# A nanobody against a DUF3859 protein, swap by swap

The binder covers a patch of strands and loops on a DUF3859 domain-containing protein from Marinifilaceae. The strands present leucines and tyrosines among charged residues, while the loops are rich in aspartate and glutamate.

Target sequence: MNIKIVDYGICKAIGETKKDIVPGSTTGYFLLSDDMEFVEKTDVIHPTTGLSFGISYQFSQDSEEAKLVDFVCRIRHPKLVNPVTKEQFTETTEEKDCYSDELGYDFYTFELDWEMQLGEWIFEIIYDDQIMCSQTFTLKE

Starting nanobody: EVQLVESGGGLVQTGDSLRLSCAASGSVIKDNLPAWFRQAPGKQRELVARVSPEDIIEYADFAKVRFTISRDTAKQTVYLQMSSLRPEDTAVYYCAVYIYRKNYWGQGTQVTVSS

Backbone model:
Amino acid sequence: MNIKIVDYGICKAIGETKKDIVPGSTTGYFLLSDDMEFVEKTDVIHPTTGLSFGISYQFSQDSEEAKLVDFVCRIRHPKLVNPVTKEQFTETTEEKDCYSDELGYDFYTFELDWEMQLGEWIFEIIYDDQIMCSQTFTLKE
Amino acid sequence: EVQLVESGGGLVQTGDSLRLSCAASGSVIKDNLPAWFRQAPGKQRELVARVSPEDIIEYADFAKVRFTISRDTAKQTVYLQMSSLRPEDTAVYYCAVYIYRKNYWGQGTQVTVSS
């Protein structure tokens, strides 16, 4: 199984977004969307409230049959401190599955000021305990 | 939160037919990707059939001739009609719906096919 990045940069959710409650994650939830539109291909991010950025990726399959693939999305970032829970995070991991004939998306949306820490933000796709692809973003003022 | 409940499993003989049903707790069957999976003892969970909002159906090779997926959007129910059952079809069958890039799973229903 090979996984490659198809697009990256500033993006917007198409349609509705849902909160998936995940205790112990950076904000206590992940945002889920069916589809994302990439509006600017860039690896330099100027964070502001409501900005979304991330990656889309594609599976390379040898079979005509669709498969459900289990993998991990990891975002490594500068230290974030949740002001409510006081927990500190330098990465966030999300266990995901995706059909092998669908595009995958992984994105981060800045909703609160404490999330907007400048520095490197690295999106990684991990399958079978190996980093299959990655995209580095630089967050600047 | 989406809840999925399978029914219709049981013990049958080789050559029998069986219809599985999956009831969804919300209006999710029409606009998303409902599917049936199965998991035999000691094997990985595998796709049996999936239907798209455009009624495009994907079947696993073992299912193409003998199984039919369908849905009733008024009842929020997905069906798997299984015909000409064989002992190798013995498995736990799971209903799933792929929504917002996340799969939601039922608890599964056992199908056992005796020789």
């Amino acid at each position: 199984m090979n996984i490659k990045i198809v697009d990256y940069g500033i993006c917007k959710a198409i349609g509705e977004t849902k909160k998936d409650i995940v205790p112990g994650s950076t904000t206590g939830y992940f945002l889920l969307s069916d589809d994302m539109e990439f509006v600017e291909k860039t690896d330099v991010i100027h964070p502001t409230t409501g900005l979304s950025f991330g990656i889309s990726y594609q599976f390379s399959q040898d079979s005509e049959e669709a498969k459900l693939v289990d993998f991990v999305c990891r975002i490594r970032h500068p230290k974030l401190v949740n002001p409510v829970t006081k927990e500190q995070f330098t990465e966030t991991t999300e266990e995901k599955d995706c059909y092998s004939d669908e595009l995958g998306y992984d994105f981060y949306t800045f909703e609160l000021d404490w999330e907007m820490q400048l520095g490197e933000w690295i999106f990684e796709i991990i399958y079978d305990d190996q980093i299959m692809c990655s995209q580095t973003f630089t967050l600047k003022e | 939160e989406v809840q999925l409940v399978e029914s219709g499993g049981g013990l049958v003989q080789t050559g029998d037919s069986l219809r599985l049903s999956c009831a969804a707790s919300g209006s999710v069957i029409k606009d998303n990707l409902p599917a049936w999976f199965r998991q035999a003892p000691g094997k990985q969970r595998e796709l049996v059939a999936r239907v798209s909002p455009e009624d495009i159906i994907e079947y696993a090779d073992f299912a193409k001739v003998r199984f039919t997926i369908s849905r009733d959007t008024a009842k929020q129910t997905v069906y798997l009609q299984m015909s000409s059952l064989r002992p190798e079809d013995t498995a736990v069958y799971y209903c799933a719906v792929y929504i917002y890039r996340k799969n939601y799973w039922g608890q599964g229903t056992q199908v056992t096919v005796s020789s």

Nothing was measured in a laboratory: all structures and effects on binding are computed. Residues are numbered sequentially along each chain, not by an antibody scheme. Each round alters the reference, meaning the best design so far, and is compared with it.

## Round 1: N103S

What happens when the binder's Asn103, in CDR3, shrinks to serine?

Prediction: The variant comes out ahead and becomes the reference. Asn103 rests against the target's Leu68, whereas serine hydrogen-bonds to the target's Asp97. A polar side chain is probably better served by this polar partner.

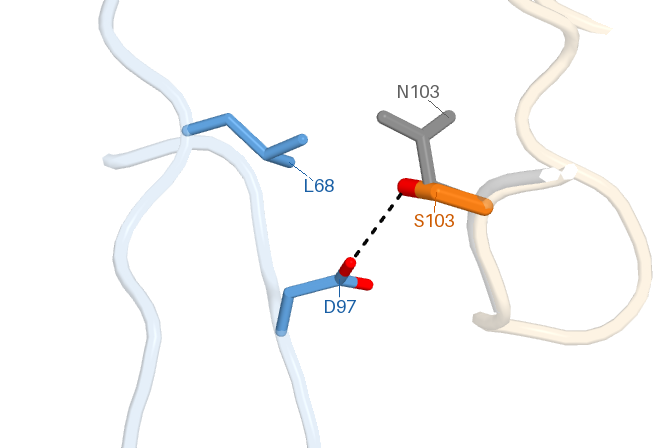
N103S beside the target's Leu68 and Asp97, with the old side chain gray, the new one orange and target residues blue. Throughout, dashed lines are the polar contacts of just the one model drawn; the text counts only contacts that most of the models share.

## Round 2: L33E+S103F

How does the binder fare with glutamate at 33 in CDR1 and phenylalanine at 103?

Prediction: It moves ahead, and both swaps are kept. Phe103 trades serine's hydrogen bond for contact with the target's Leu68, Asp97, Cys98 and Tyr99. Binder position 33 leaves that tyrosine and puts a negative charge near the target's Glu102.

Nearby, the binder's Leu47 shifts from target Ala66 to Tyr99, and the binder's Tyr98 from target Asp97 to Glu102. The ring's packing plausibly outweighs the charge repulsion, though neither swap is tested alone.

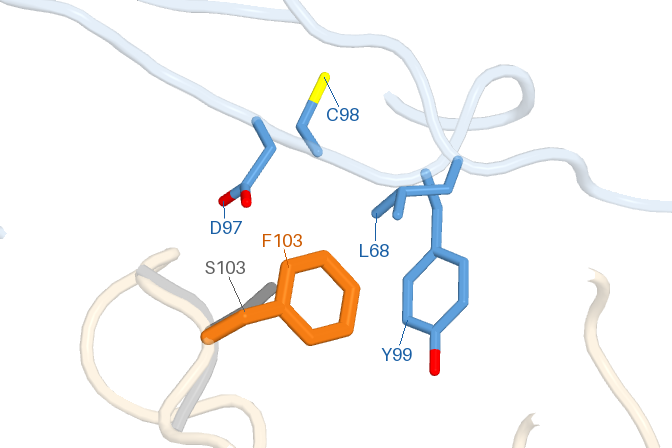
S103F with the target's Leu68, Asp97, Cys98 and Tyr99.

## Round 3: R50S+F103Y

What if the binder's Arg50, in CDR2, becomes serine while Phe103 gains a hydroxyl?

Prediction: The pair falls far behind, with no reliable placement on the target. In the reference, Arg50 lies against target Tyr99 and forms a salt bridge with target Asp101. Serine cannot supply that charge, but either swap could be responsible.

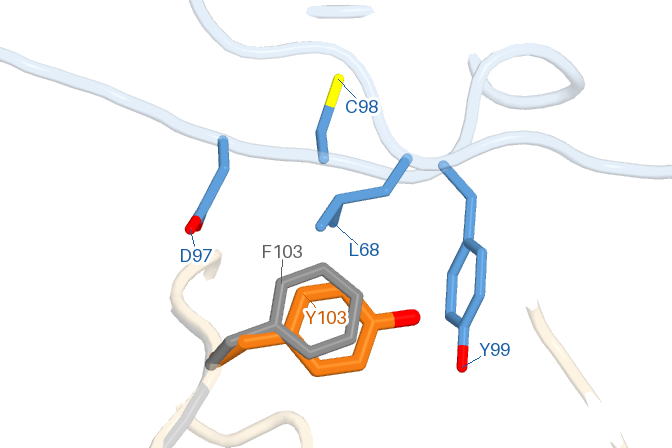
F103Y laid onto the earlier design's pose, near the target's Leu68, Asp97 and Tyr99.

## Round 4: Y98W+K102S

Where do tryptophan at 98 and serine at 102, both in CDR3, leave the binder?

Prediction: Far behind the reference, and without a convincing modelled complex. The swaps remove Tyr98's hydroxyl, which bonds to target Glu102, and Lys102, which lies along target Leu32 and pairs with target Asp20. Tryptophan's bulk or the lost charge may be the trouble.

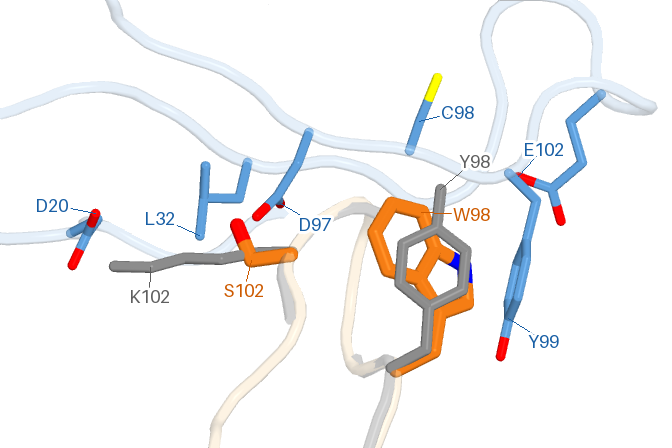
Y98W+K102S laid onto the earlier design's pose, near the target's Asp20, Leu32, Tyr99 and Glu102.

## Round 5: E58K

What does reversing the charge of the binder's Glu58, in CDR2, do?

Prediction: The result is about level, so the reference stays. Glu58 sits near the like-charged target Asp101, but lysine only grazes that residue and forms no salt bridge. The binder's Tyr98 also loses its packing against target Glu102, perhaps offsetting any relief from repulsion.

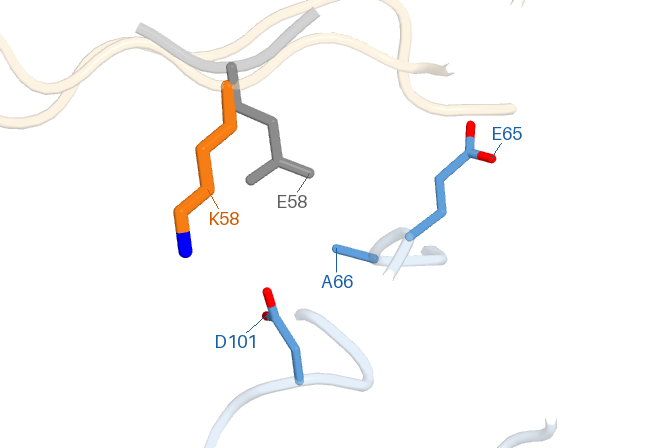
E58K with the target's Glu65, Ala66 and Asp101.

## Round 6: R50M+R101A

Suppose the binder's Arg50 becomes methionine and its CDR3 Arg101 becomes alanine. What follows?

Prediction: This design lands far behind, and its position on the target is uncertain. In the reference, Arg101 hydrogen-bonds to the target's backbone at Asp34 and Leu103, leans on its Tyr105 and pairs with its Glu102. Removing both arginines probably costs attraction to these acidic loops, in unknown shares.

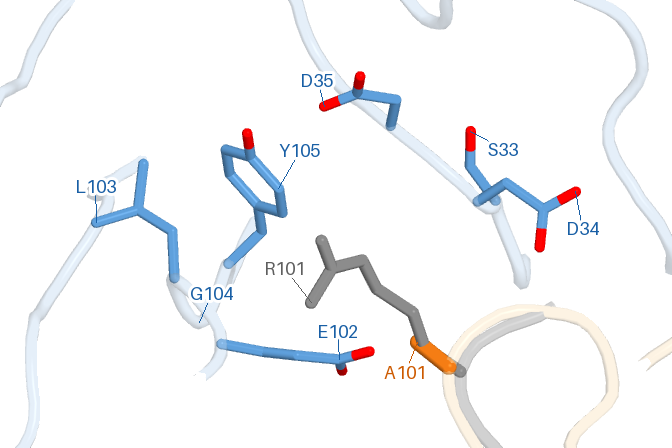
R101A laid onto the earlier design's pose, near the target's Asp34, Glu102, Leu103 and Tyr105.

## Round 7: Y98G+R101Y

How do glycine at binder position 98 and tyrosine at 101 compare with the reference?

Prediction: They come out behind. Gly98 gives up the target's Tyr99 and Glu102. Tyr101 keeps the hydrogen bonds to the target's Asp34 and Leu103 backbone and reaches its Lys96, Asp97 and Cys98, but cannot form a salt bridge. The binder's Arg50 picks up target Glu102, while its Tyr100 and Lys102 lose contacts, suggesting a less snugly seated CDR3.

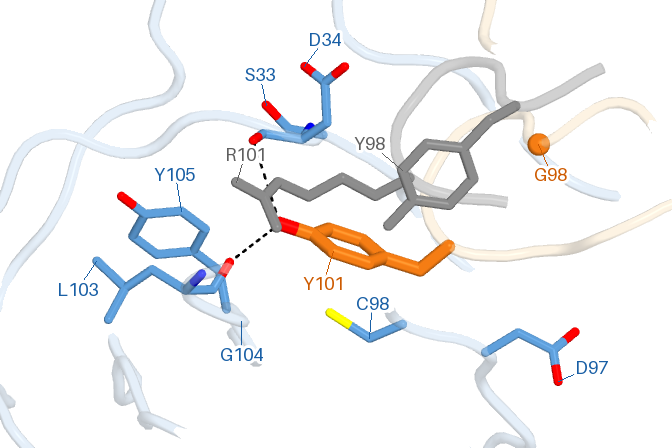
Y98G+R101Y with the target's Asp34, Asp97, Cys98 and Leu103.

## Round 8: F103P

What is the effect of proline in place of the binder's Phe103?

Prediction: This single swap puts the design far behind, with no dependable binding geometry. Proline cannot span the target's Leu68 and Tyr99 as the aromatic ring does, and it also constrains the backbone. Either could explain the drop.

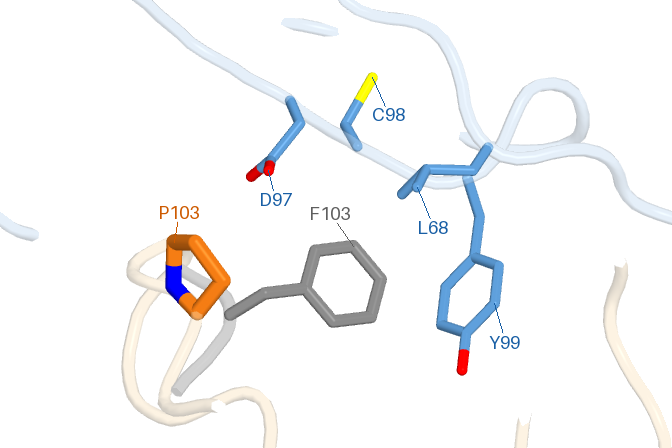
F103P laid onto the earlier design's pose, near the target's Leu68, Asp97 and Tyr99.

## Round 9: F103V+Y104K

What about valine at 103 with lysine at 104, its neighbour in the binder's CDR3?

Prediction: The variant trails far behind and cannot be placed with confidence. Tyr104 only brushes the target's Lys18 and Leu32, so suspicion falls on valine, which is hydrophobic but short. Tyr104 could, however, help shape the loop.

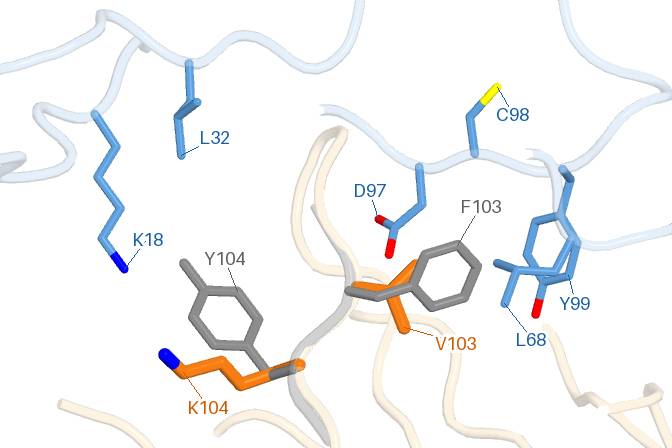
F103V+Y104K laid onto the earlier design's pose, near the target's Lys18, Leu32, Leu68 and Tyr99.

## Round 10: E33Y+R50S

How does the binder respond to tyrosine at 33 and serine at 50?

Prediction: It comes out far behind, and no trustworthy complex emerges. Tyrosine removes a negative charge near target Glu102, while serine removes the salt bridge partner of target Asp101. Every variant so far lacking Arg50 has fared badly, which suggests it matters, although each carries a second swap.

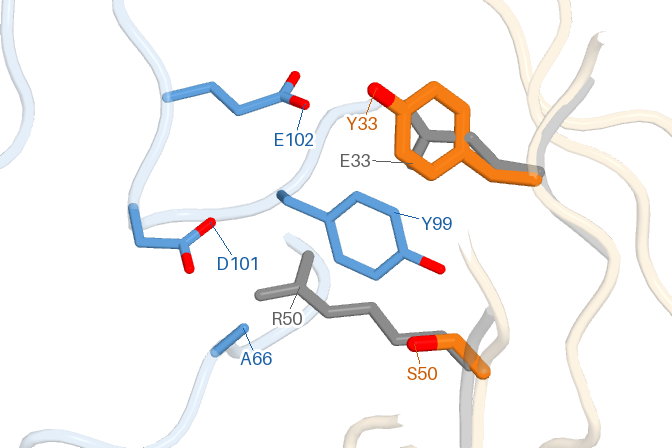
E33Y+R50S laid onto the earlier design's pose, near the target's Tyr99, Asp101 and Glu102.

## Round 11: F103Y

What does tyrosine at binder position 103 do by itself?

Prediction: One added hydroxyl sends the design far behind, leaving no clear bound arrangement. The site around the target's Leu68 and Tyr99 may lack room or a partner for a polar group at the ring's tip. This swap could account for round 3 alone, so that round says little about Arg50.

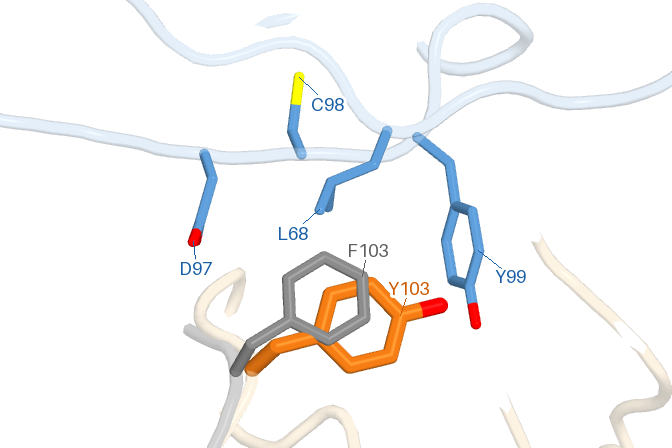
F103Y laid onto the earlier design's pose, beside the target's Leu68, Asp97, Cys98 and Tyr99.

## Round 12: R101H+Y104S

Where does the binder stand with histidine at 101 and serine at 104?

Prediction: It stands far behind. His101 still reaches the target's Asp34 backbone and Tyr105, but not its Leu103 or Glu102, and Ser104 makes no lasting contact. The binder's Tyr98 and Tyr100 also lose hydrogen bonds, though its Phe103 backbone gains one. Histidine, shorter and mostly uncharged, seems a poor substitute for arginine, but Ser104 may contribute.

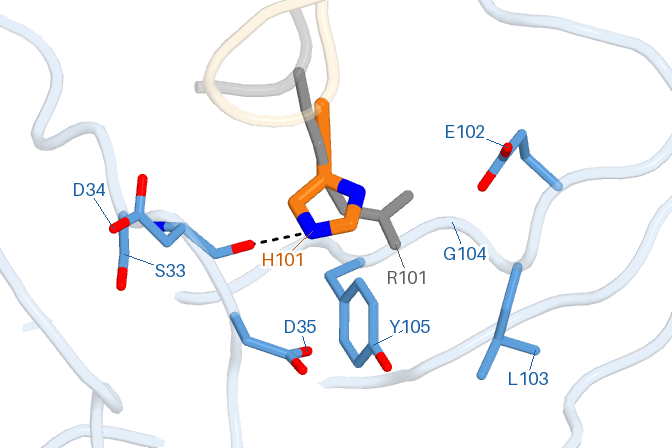
R101H with the target's Asp34, Glu102, Leu103 and Tyr105.

## Round 13: Y98N+K102R

What comes of asparagine at binder position 98 and arginine at 102?

Prediction: The pair finishes roughly even and is not kept. Asn98 lets go of the target's Tyr99 and Glu102, while Arg102 retains the target's Asp20 and Leu32 and adds a salt bridge to its Glu94. Target Glu102 switches partners from binder Arg101 to Arg50. Gains and losses may cancel.

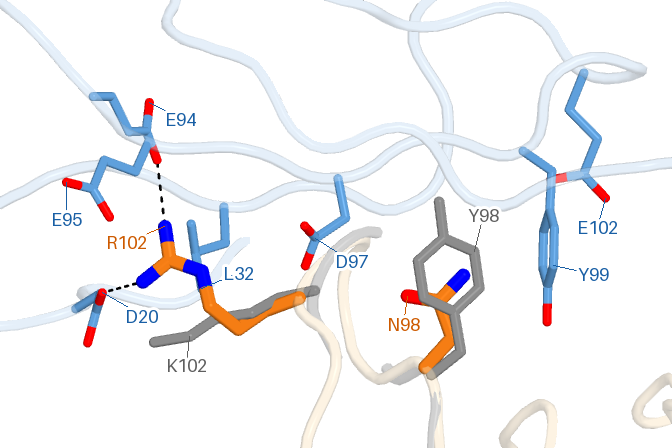
Y98N+K102R with the target's Asp20, Leu32, Glu94, Tyr99 and Glu102.

## Round 14: Y98R+Y100F

What if the binder's CDR3 tyrosines at 98 and 100 become arginine and phenylalanine?

Prediction: The design comes out ahead and is the new reference. Arg98 stays against target Tyr99 and turns the hydrogen bond with target Glu102 into a salt bridge. Phe100 keeps the target's Lys18, Leu32 and Ser33 and the backbone bond to its Asp34, and adds its Glu16 and Thr17. Positive charge should suit this acidic surface, but the swaps cannot be credited separately.

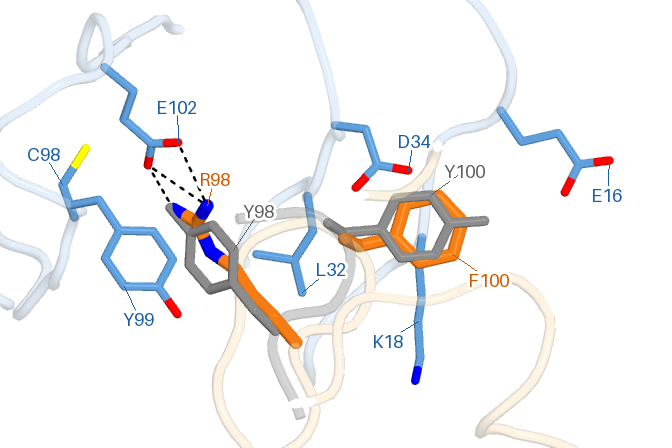
Y98R+Y100F with the target's Glu16, Lys18, Leu32, Tyr99 and Glu102.

## Round 15: R98T+F100Y

How does threonine at binder position 98 fare with tyrosine restored at 100?

Prediction: Neither clearly ahead nor behind, so the reference holds. Tyr100 touches the same target residues as phenylalanine, and Thr98 hardly reaches target Tyr99. Target Glu102 loses its salt bridges to binder positions 98 and 101 but gains the binder's Arg50, which may compensate. Neither Arg98 nor Phe100 appears indispensable.

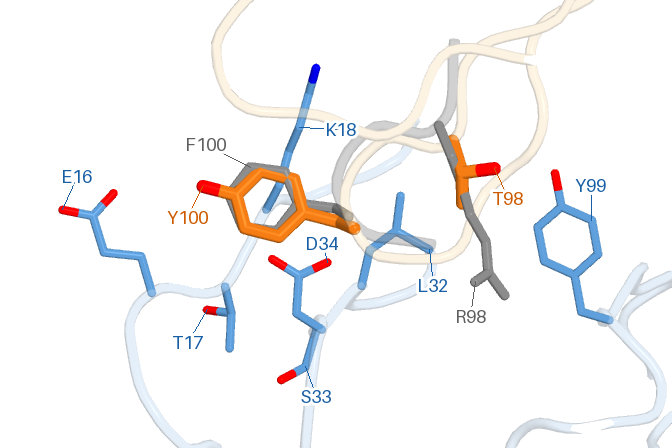
R98T+F100Y with the target's Glu16, Thr17, Lys18, Leu32 and Tyr99.

## What this target wants from a binder

The best design, from round 14, carries L33E+Y98R+Y100F+N103F. It comes out far ahead of the start in the prediction, with a confidently modelled interface.

Final nanobody: EVQLVESGGGLVQTGDSLRLSCAASGSVIKDNEPAWFRQAPGKQRELVARVSPEDIIEYADFAKVRFTISRDTAKQTVYLQMSSLRPEDTAVYYCAVRIFRKFYWGQGTQVTVSS

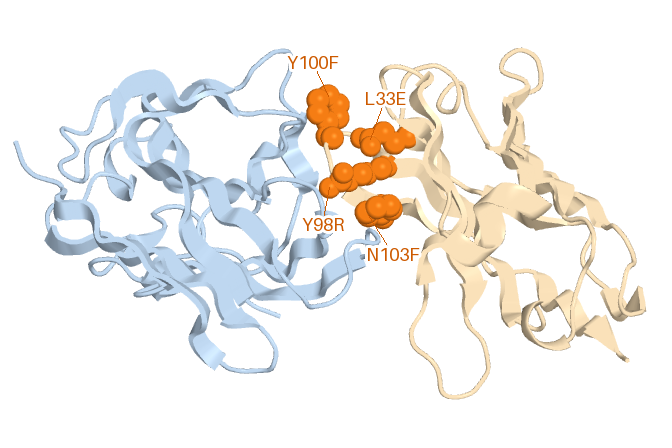
The final complex, with the target pale blue, the binder pale orange and side chains that differ from the start as orange spheres.

The predictions favor a hydrophobic centre over the target's Leu68 and Tyr99, built from the binder's Phe103 and its unvaried framework residues Phe37, Leu47 and Trp105. Either phenylalanine or tyrosine at binder position 100 covers the target's Lys18 and Leu32.

Around that centre, they favor long, positive binder side chains: Arg50 toward target Asp101, Arg101 toward target Glu102 and the nearby backbone, and lysine or arginine at 102 toward target Asp20. This evidence comes from paired swaps. Binder position 98 is more permissive, with arginine, threonine, asparagine and tyrosine all appearing in competitive designs. Extra positive charge is no automatic gain, as lysine at 58 shows.

The models argue against tyrosine or proline at binder position 103 and, less directly, against valine there, tryptophan or glycine at 98, and stripping the charge from 50, 101 or 102.